# Side-chain swaps in a minibinder against a PTS EIIB domain

The target is the PTS EIIB type-3 domain-containing protein from Vagococcus salmoninarum.

Target sequence: MKGQNNMNLQSNKREDLEPEPKDIIMIFDSPVNFISDEGLMQTMFLANKMNNLLKKANQNIIVKSYSVNLLEKKAADAKLIYLTPICGYSQTDIELKFPQTPVIVISKKDYGILNAEKLIAESTSLLTT

Starting minibinder: SMTKEELLKKRKKLLIARFAQNFFYSDVMDYIESGEGKSEFSKGDIEEFKKIYESNLKVINKKLAEVEKKLAKQ

The two are predicted to dock like this:
């Protein structure tokens, strides 16, 4: 177990060390919240909190935040799309354009309290199986 | 080091970020008062939201103070 377990872990690590593409969760938000490139907007705080929790949980998932103006360019790469509350009205249009991608509108409560744990639980359930 | 013009641009971006935070705060507080928000937000949720808002403003204001200090040295 000690030496053999270490060898088995290194063998599994070698297979895992080949780059597996990360699943990308995208949060789309109003363009006005991307005028500052300092990352000081609610959508950036949420994405940062989610990524910290995902790293601690050793999940092969990354969260990226974008302006909705970039949706047509970026959304094909998303395994799951979150919309902030102000962008929620676009849900149906986005689902029509990207019918293979789950689209979830973040509630004002979950967005306001940065409920990253709930969003990760939702996304992990949808992305794993 | 940043030029005066770069510092002024950064200050403007930080002021816009602060305005956006304040606008979001006002929007959520109005939603809570609307009745629908009262049923969605518990008292604990409201306190957590306010705590997060204050924390976010503290970060923005700290960065603004750093920019203002550098501008004062120009």
């Amino acid at each position: 177990m000690k030496g053999q377990n270490n060898m088995n872990l290194q063998s599994n690590k070698r297979e895992d060390l080949e780059p597996e593409p990360k699943d990308i969760i995208m949060i789309f938000d109003s363009p006005v919240n991307f005028i500052s490139d300092e990352g000081l907007m609610q959508t950036m705080f949420l994405a940062n909190k989610m990524n910290n929790l995902l790293k601690k949980a050793n999940q092969n998932i990354i969260v990226k935040s974008y302006s909705v103006n970039l949706l047509e360019k970026k959304a094909a790469d998303a395994k799951l799309i979150y919309l902030t509350p102000i962008c929620g009205y676009s849900q149906t249009d986005i689902e029509l354009k990207f019918p293979q991608t789950p689209v979830i509108v973040i509630s004002k409560k979950d967005y306001g309290i940065l409920n990253a744990e709930k969003l990760i639980a939702e996304s992990t359930s949808l992305l794993t199986t | 080091s940043m030029t005066k013009e770069e510092l002024l641009k950064k200050r403007k971006k930080l002021l816009i970020a602060r305005f956006a935070q304040n606008f979001f705060y006002s929007d959520v507080m109005d939603y809570i008062e609307s009745g629908e928000g009262k049923s969605e937000f518990s008292k604990g949720d409201i306190e957590e939201f306010k705590k997060i808002y204050e924390s976010n403003l503290k970060v923005i204001n700290k960065k603004l103070a750093e920019v203002e200090k550098k501008l004062a040295k120009q």

Every structure and binding outcome here comes from computation rather than experiment.

## 1. Phe49 to Thr

Due to the Phe49 to Thr swap, the predicted interaction is severely undermined. In the starting design, Phe49 on the binder's third helix rests against target Gly112, while the variant has no reliable modelled placement. Glycine leaves its backbone open to a large nonpolar neighbour, and threonine is probably too short and polar to cover it. The starting design remains the running best.

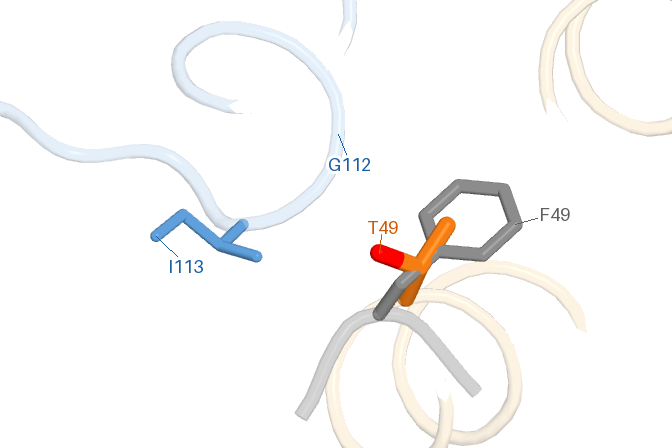
Phe49 to Thr beside target Gly112 and Ile113, with the old side chain gray, the new one orange and target residues blue. In every panel, a dashed line is a polar contact in that particular model; the text follows the consensus of the predictions, so the two can differ.

## 2. Asp27 to His and Phe49 to Leu

Applied to this binder, Asp27 to His with Phe49 to Leu is predicted to be highly detrimental to binding. Asp27, on the binder's first helix, forms a salt bridge with target Lys108, which a mostly neutral histidine is unlikely to replace. Leucine keeps binder position 49 nonpolar but changes its shape. The variant's pose is uncertain, and neither swap can be blamed alone.

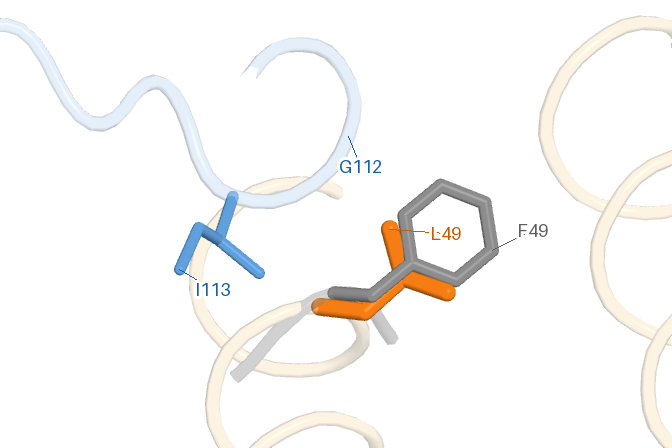
Phe49 to Leu, with target Gly112 and Ile113.

## 3. Glu40 to Asp and Phe49 to Tyr

Glu40 to Asp with Phe49 to Tyr is a large predicted regression from the running best. Glu40, on the binder's second helix, lies against target Lys109 and hydrogen-bonds to its backbone. Aspartate has the same charge with less reach, while tyrosine adds a hydroxyl to the ring covering target Gly112. Either could spoil the fit, but there is no dependable pose to check.

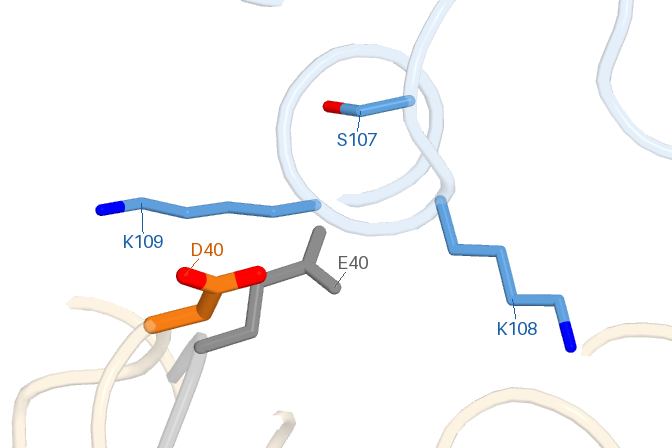
Glu40 to Asp, with target Ser107, Lys108 and Lys109.

## 4. Phe41 to Tyr and Phe49 to Arg

Changing Phe41 to Tyr and Phe49 to Arg seems to hurt predicted binding badly. Phe41 sits in a binder loop and leans on target Lys109, whose long hydrocarbon stem suits a ring. Tyrosine keeps that ring, whereas arginine brings a charge to the packing site at target Gly112. Arginine looks the harsher change, but that is an inference, since the swaps come together and no clear complex emerges.

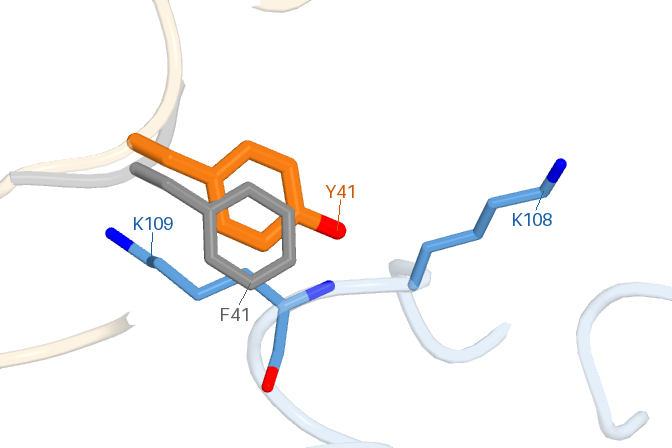
Phe41 to Tyr, laid onto the earlier design's pose, with target Lys108 and Lys109.

## 5. Phe41 to Tyr and Asn56 to Leu

For the binder in complex with the target, Phe41 to Tyr with Asn56 to Leu is predicted to reduce affinity. Asn56, on the binder's third helix, hydrogen-bonds to target Gln42 and contacts target Phe45. Leucine cannot make that bond, and the tyrosine hydroxyl may disturb the loop beside target Lys109. The variant cannot be placed with confidence, so the cause stays open.

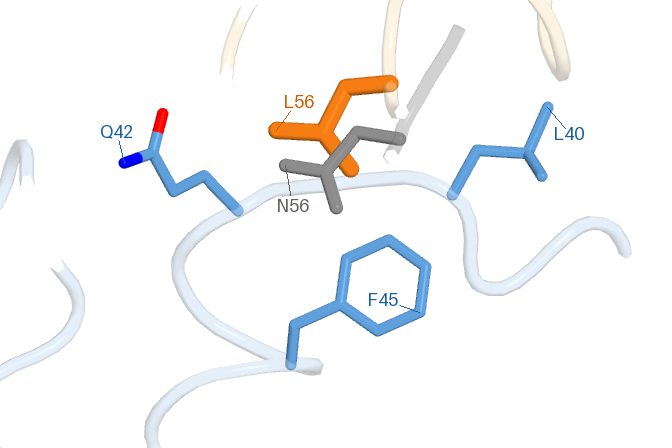
Asn56 to Leu, with target Leu40, Gln42 and Phe45.

## 6. Ile52 to Val

With Ile52 to Val, predicted binding improves. This third-helix residue sits against target Ile113 and Leu114 both before and after losing a carbon. Elsewhere, binder Gln21 gains a hydrogen bond to target Gln42. The smaller side chain may let the helices settle more favorably while preserving the hydrophobic contact. Val52 is carried forward in the new running best.

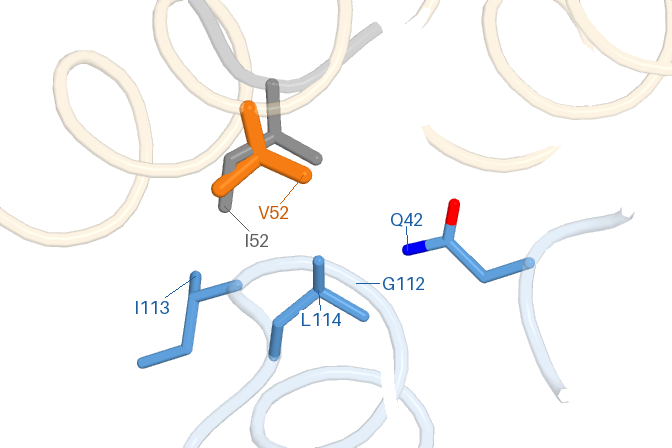
Ile52 to Val, with target Gln42, Gly112, Ile113 and Leu114.

## 7. Asp45 to Ser and Asn56 to Pro

Due to Asp45 to Ser and Asn56 to Pro, the modelled interaction is greatly undermined. Both lie on the binder's third helix. Serine lacks the charge behind Asp45's salt bridge to target Lys109. Proline removes the amide that bonds to target Gln42 and also tends to kink helices. Either could explain why the variant finds no convincing pose.

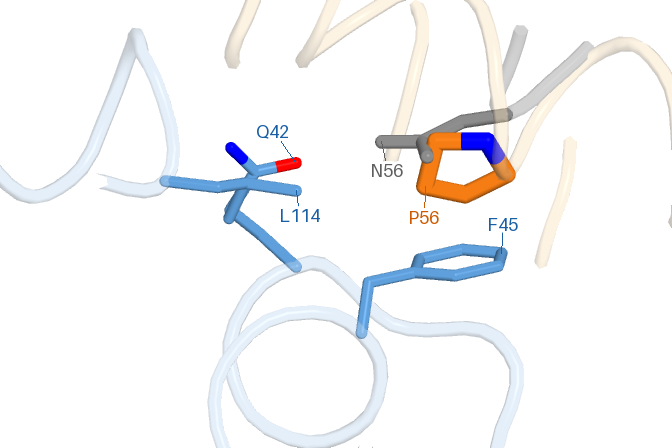
Asn56 to Pro, laid onto the earlier design's pose, with target Gln42, Phe45 and Leu114.

## 8. Phe49 to Met and Lys63 to Leu

Applied to the running best, Phe49 to Met with Lys63 to Leu is predicted to be strongly detrimental. Methionine still covers target Gly112 and also reaches Ile113, but further along the third helix, leucine loses the lysine's contact with target Leu40. Binder Lys13 loses its backbone hydrogen bond with target Ser36 and its packing against Asp37, and binder Glu40 no longer bonds to the backbone of target Lys109. These scattered losses suggest that the overall fit suffers.

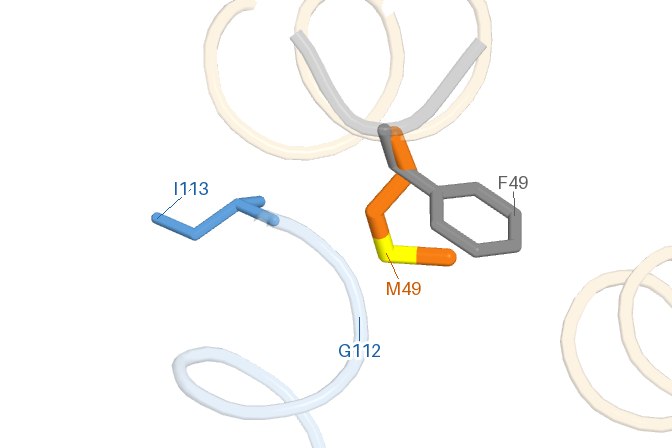
Phe49 to Met, with target Gly112 and Ile113.

## 9. Ala20 to Ser

Ala20 to Ser gives essentially no predicted change from the running best. Either residue, on the binder's first helix, nestles against target Met41. Serine is nearly as small as alanine, and its hydroxyl appears to be tolerated without adding anything. The binder keeps Ala20.

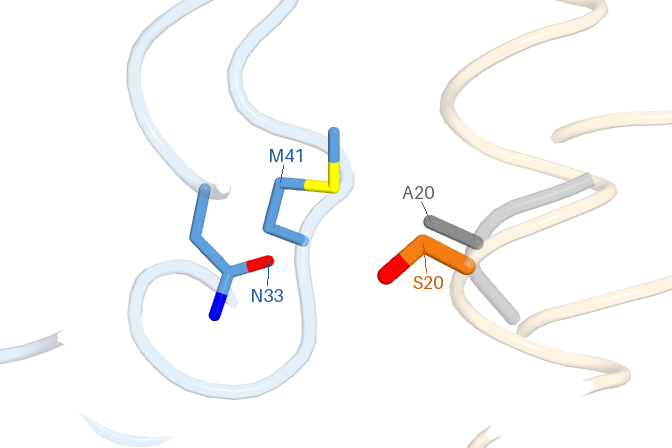
Ala20 to Ser, with target Asn33 and Met41.

## 10. Gln21 to Glu and Ile60 to Met

Changing Gln21 to Glu and Ile60 to Met seems to hurt computed binding a great deal. On the first helix, glutamate only grazes target Gln42, possibly because it lacks glutamine's hydrogen-bond donor. On the third, methionine gives up isoleucine's contact with target Leu40. The binder shifts, losing contacts from its Lys13 to target Ser36 and Asp37, and from its Ala20 to target Met41. Either swap could be responsible.

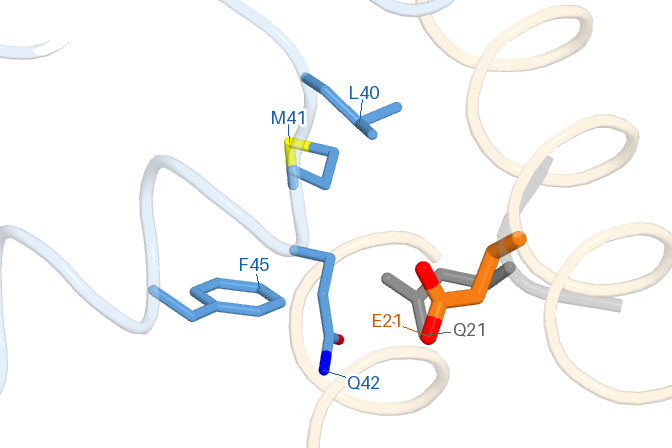
Gln21 to Glu, with target Leu40, Met41, Gln42 and Phe45.

## 11. Glu33 to Ala and Asn56 to Thr

In the complex, Glu33 to Ala with Asn56 to Thr is predicted to enhance affinity. Binder position 33, on the first helix, has no lasting target contact either way. Thr56 merely brushes target Gln42 and Phe45, without asparagine's hydrogen bond, so the local contacts do not explain the gain.

The binder does move, however. Its Lys10 and Leu14 now meet target Ile35, and its Ile16 meets target Val32, while its Lys13 loses the hydrogen bond to target Ser36 and the salt bridge to Asp37. Trading polar contacts for nonpolar ones may be what helps. Both swaps enter the running best.

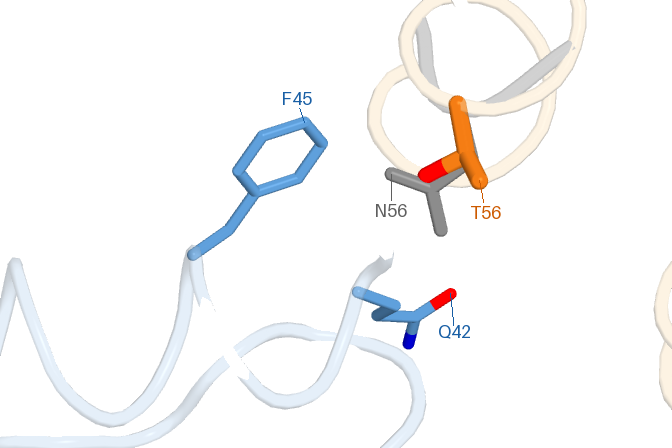
Asn56 to Thr, with the old binder laid onto the new pose beside target Gln42 and Phe45.

## 12. Ile16 to Val and Phe49 to Leu

With Ile16 to Val and Phe49 to Leu, predicted binding holds steady. The first-helix valine maintains contact with target Val32, leucine covers target Gly112, and binder Val59 picks up target Phe45. Position 49 therefore need not be aromatic in this setting. That casts suspicion on Asp27 to His in variant 2, although the surrounding binder has since changed. Neither swap is kept.

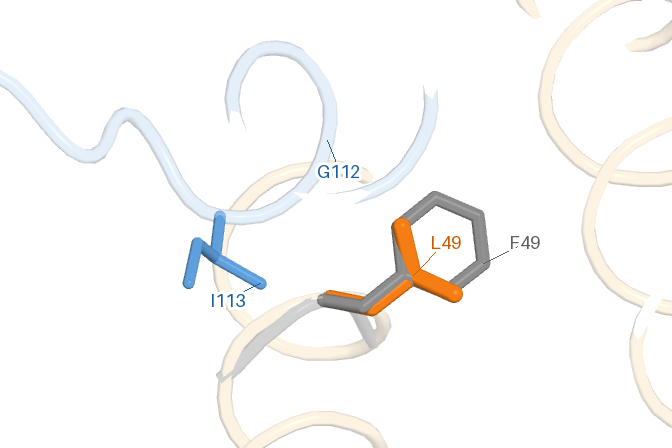
Phe49 to Leu, with target Gly112 and Ile113.

## 13. Ala17 to Leu and Glu40 to Gln

Due to Ala17 to Leu and Glu40 to Gln, the predicted interaction is sharply undermined. Ala17, on the binder's first helix, lightly touches target Val32 and Met41, and leucine may be too bulky for that gap. Glutamine removes a negative charge beside target Lys109. With no trustworthy pose for the variant, both explanations remain possible.

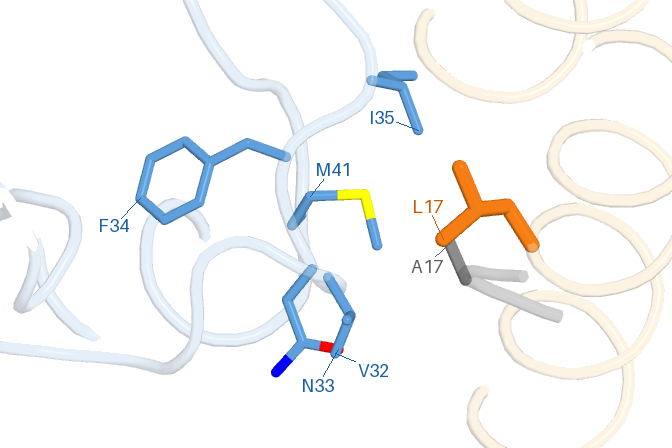
Ala17 to Leu, with target Val32, Asn33, Phe34, Ile35 and Met41.

## 14. Phe24 to Ala and Phe49 to His

Applied to this binder, Phe24 to Ala with Phe49 to His is predicted to be very harmful to binding. Phe24 reaches from the first helix to target Tyr111 and Gly112, and binder Phe49 covers the same glycine. Removing one ring and making the other smaller and polar probably strips this patch of its nonpolar cover. No well-defined complex results.

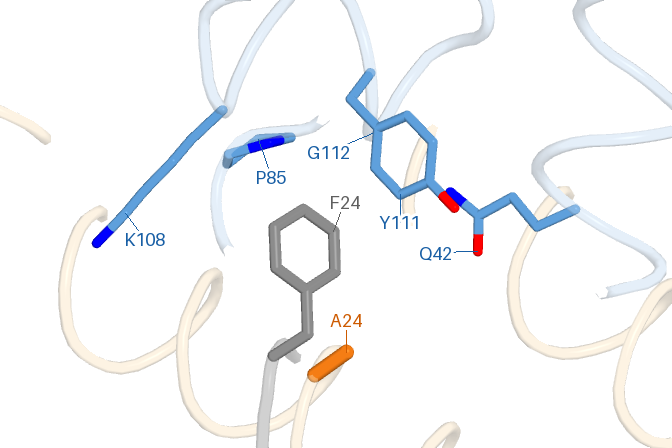
Phe24 to Ala, with target Gln42, Pro85, Lys108, Tyr111 and Gly112.

## 15. Tyr53 to His and Ser55 to Met

Tyr53 to His with Ser55 to Met is a predicted improvement on the running best. Neither third-helix position consistently touches the target beforehand, and afterwards only His53 makes faint contact, with target Gln42. Binder Thr56 settles against target Phe45, while binder Glu40 loses its packing against target Lys109 and binder Lys63 loses a salt bridge to target Glu38. These contacts do not clearly explain the gain. An indirect effect is possible, since methionine favors helices more than serine does. Both swaps are carried forward.

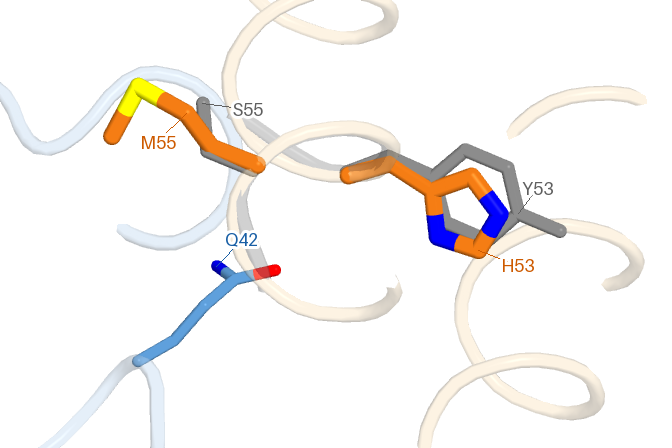
Tyr53 to His and Ser55 to Met, with target Gln42.

## 16. Val59 to Tyr

For the modelled complex, Val59 to Tyr is about neutral for affinity. Valine, on the third helix, already contacts target Leu40 and Phe45. Tyrosine keeps these and extends to target Met44, but binder Lys63 comes away from target Leu40. The gain and loss may cancel, and Val59 stays.

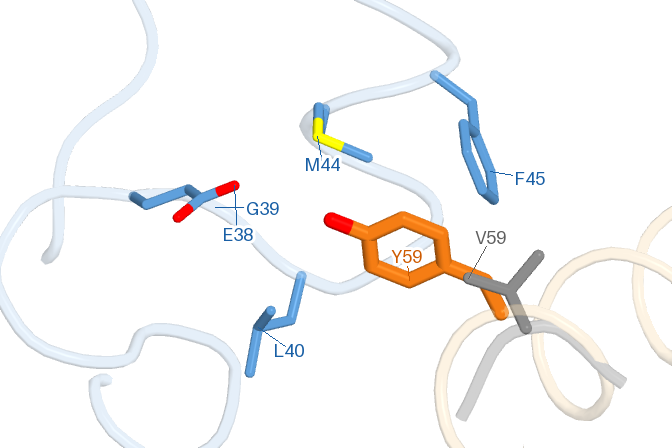
Val59 to Tyr, with target Glu38, Gly39, Leu40, Met44 and Phe45.

## 17. Glu40 to Asp and Phe41 to Glu

With Glu40 to Asp and Phe41 to Glu, predicted binding weakens greatly. Binder Glu40's backbone hydrogen bond to target Lys109 disappears, as does Phe41's packing against that lysine, and neither replacement holds a target contact. Binder Val59 gains target Met41 and binder Lys63 trades target Leu40 for a salt bridge to Glu38, while binder Thr56 leaves target Phe45. Extra negative charge near a lysine apparently cannot substitute for a close fit, and both swaps are dropped.

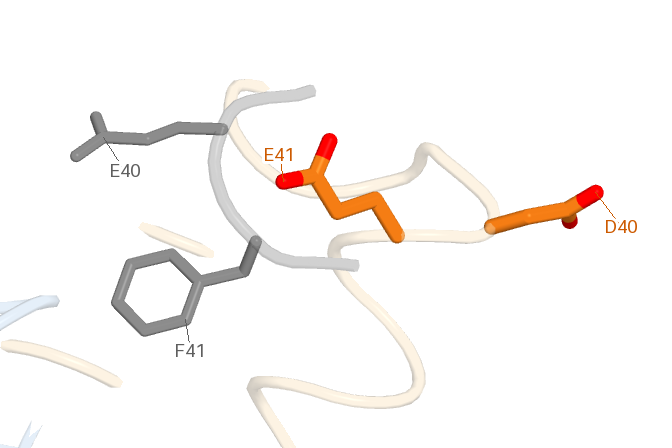
Glu40 to Asp and Phe41 to Glu, with the old binder laid onto the new pose.

## The overall best design

Variant 15 is the overall best, with predicted binding far better than the starting design's. It carries Glu33 to Ala, Ile52 to Val, Tyr53 to His, Ser55 to Met and Asn56 to Thr.

Final sequence: SMTKEELLKKRKKLLIARFAQNFFYSDVMDYIASGEGKSEFSKGDIEEFKKVHEMTLKVINKKLAEVEKKLAKQ

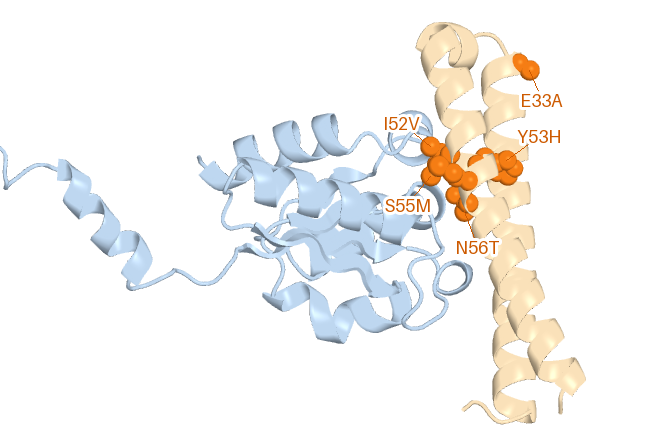
The final complex, with the target pale blue, the binder pale orange and side chains that differ from the start as orange spheres.

## What this target wants from a binder

The predictions favor nonpolar cover over target Tyr111 to Leu114, supplied by binder Phe24, Phe49 and Val52. Valine in place of isoleucine at 52 is the only improvement traced to a single swap. Position 49 seems to need hydrophobic bulk, as threonine does poorly and leucine is tolerated in one setting.

At the neighbouring lysines, the favored design pairs binder Asp27 with target Lys108, and surrounds target Lys109 with binder Glu40, Phe41 and Asp45. Every variant altering these acids or that ring fares worse, though always alongside another swap.

Elsewhere, binder Leu14, Ile16, Ala17, Val59 and Ile60 cover the nonpolar surface of target Val32, Ile35, Leu40, Met41 and Phe45. Binder Gln21 offers target Gln42 a neutral amide, and the compact Thr56 fits beside it without needing a hydrogen bond.

The predictions argue most directly against a small polar residue at binder position 49. On the weaker evidence of paired swaps, they also discourage charge at 21, 41 or 49, extra bulk at 17, loss of the ring at 24, and proline at 56.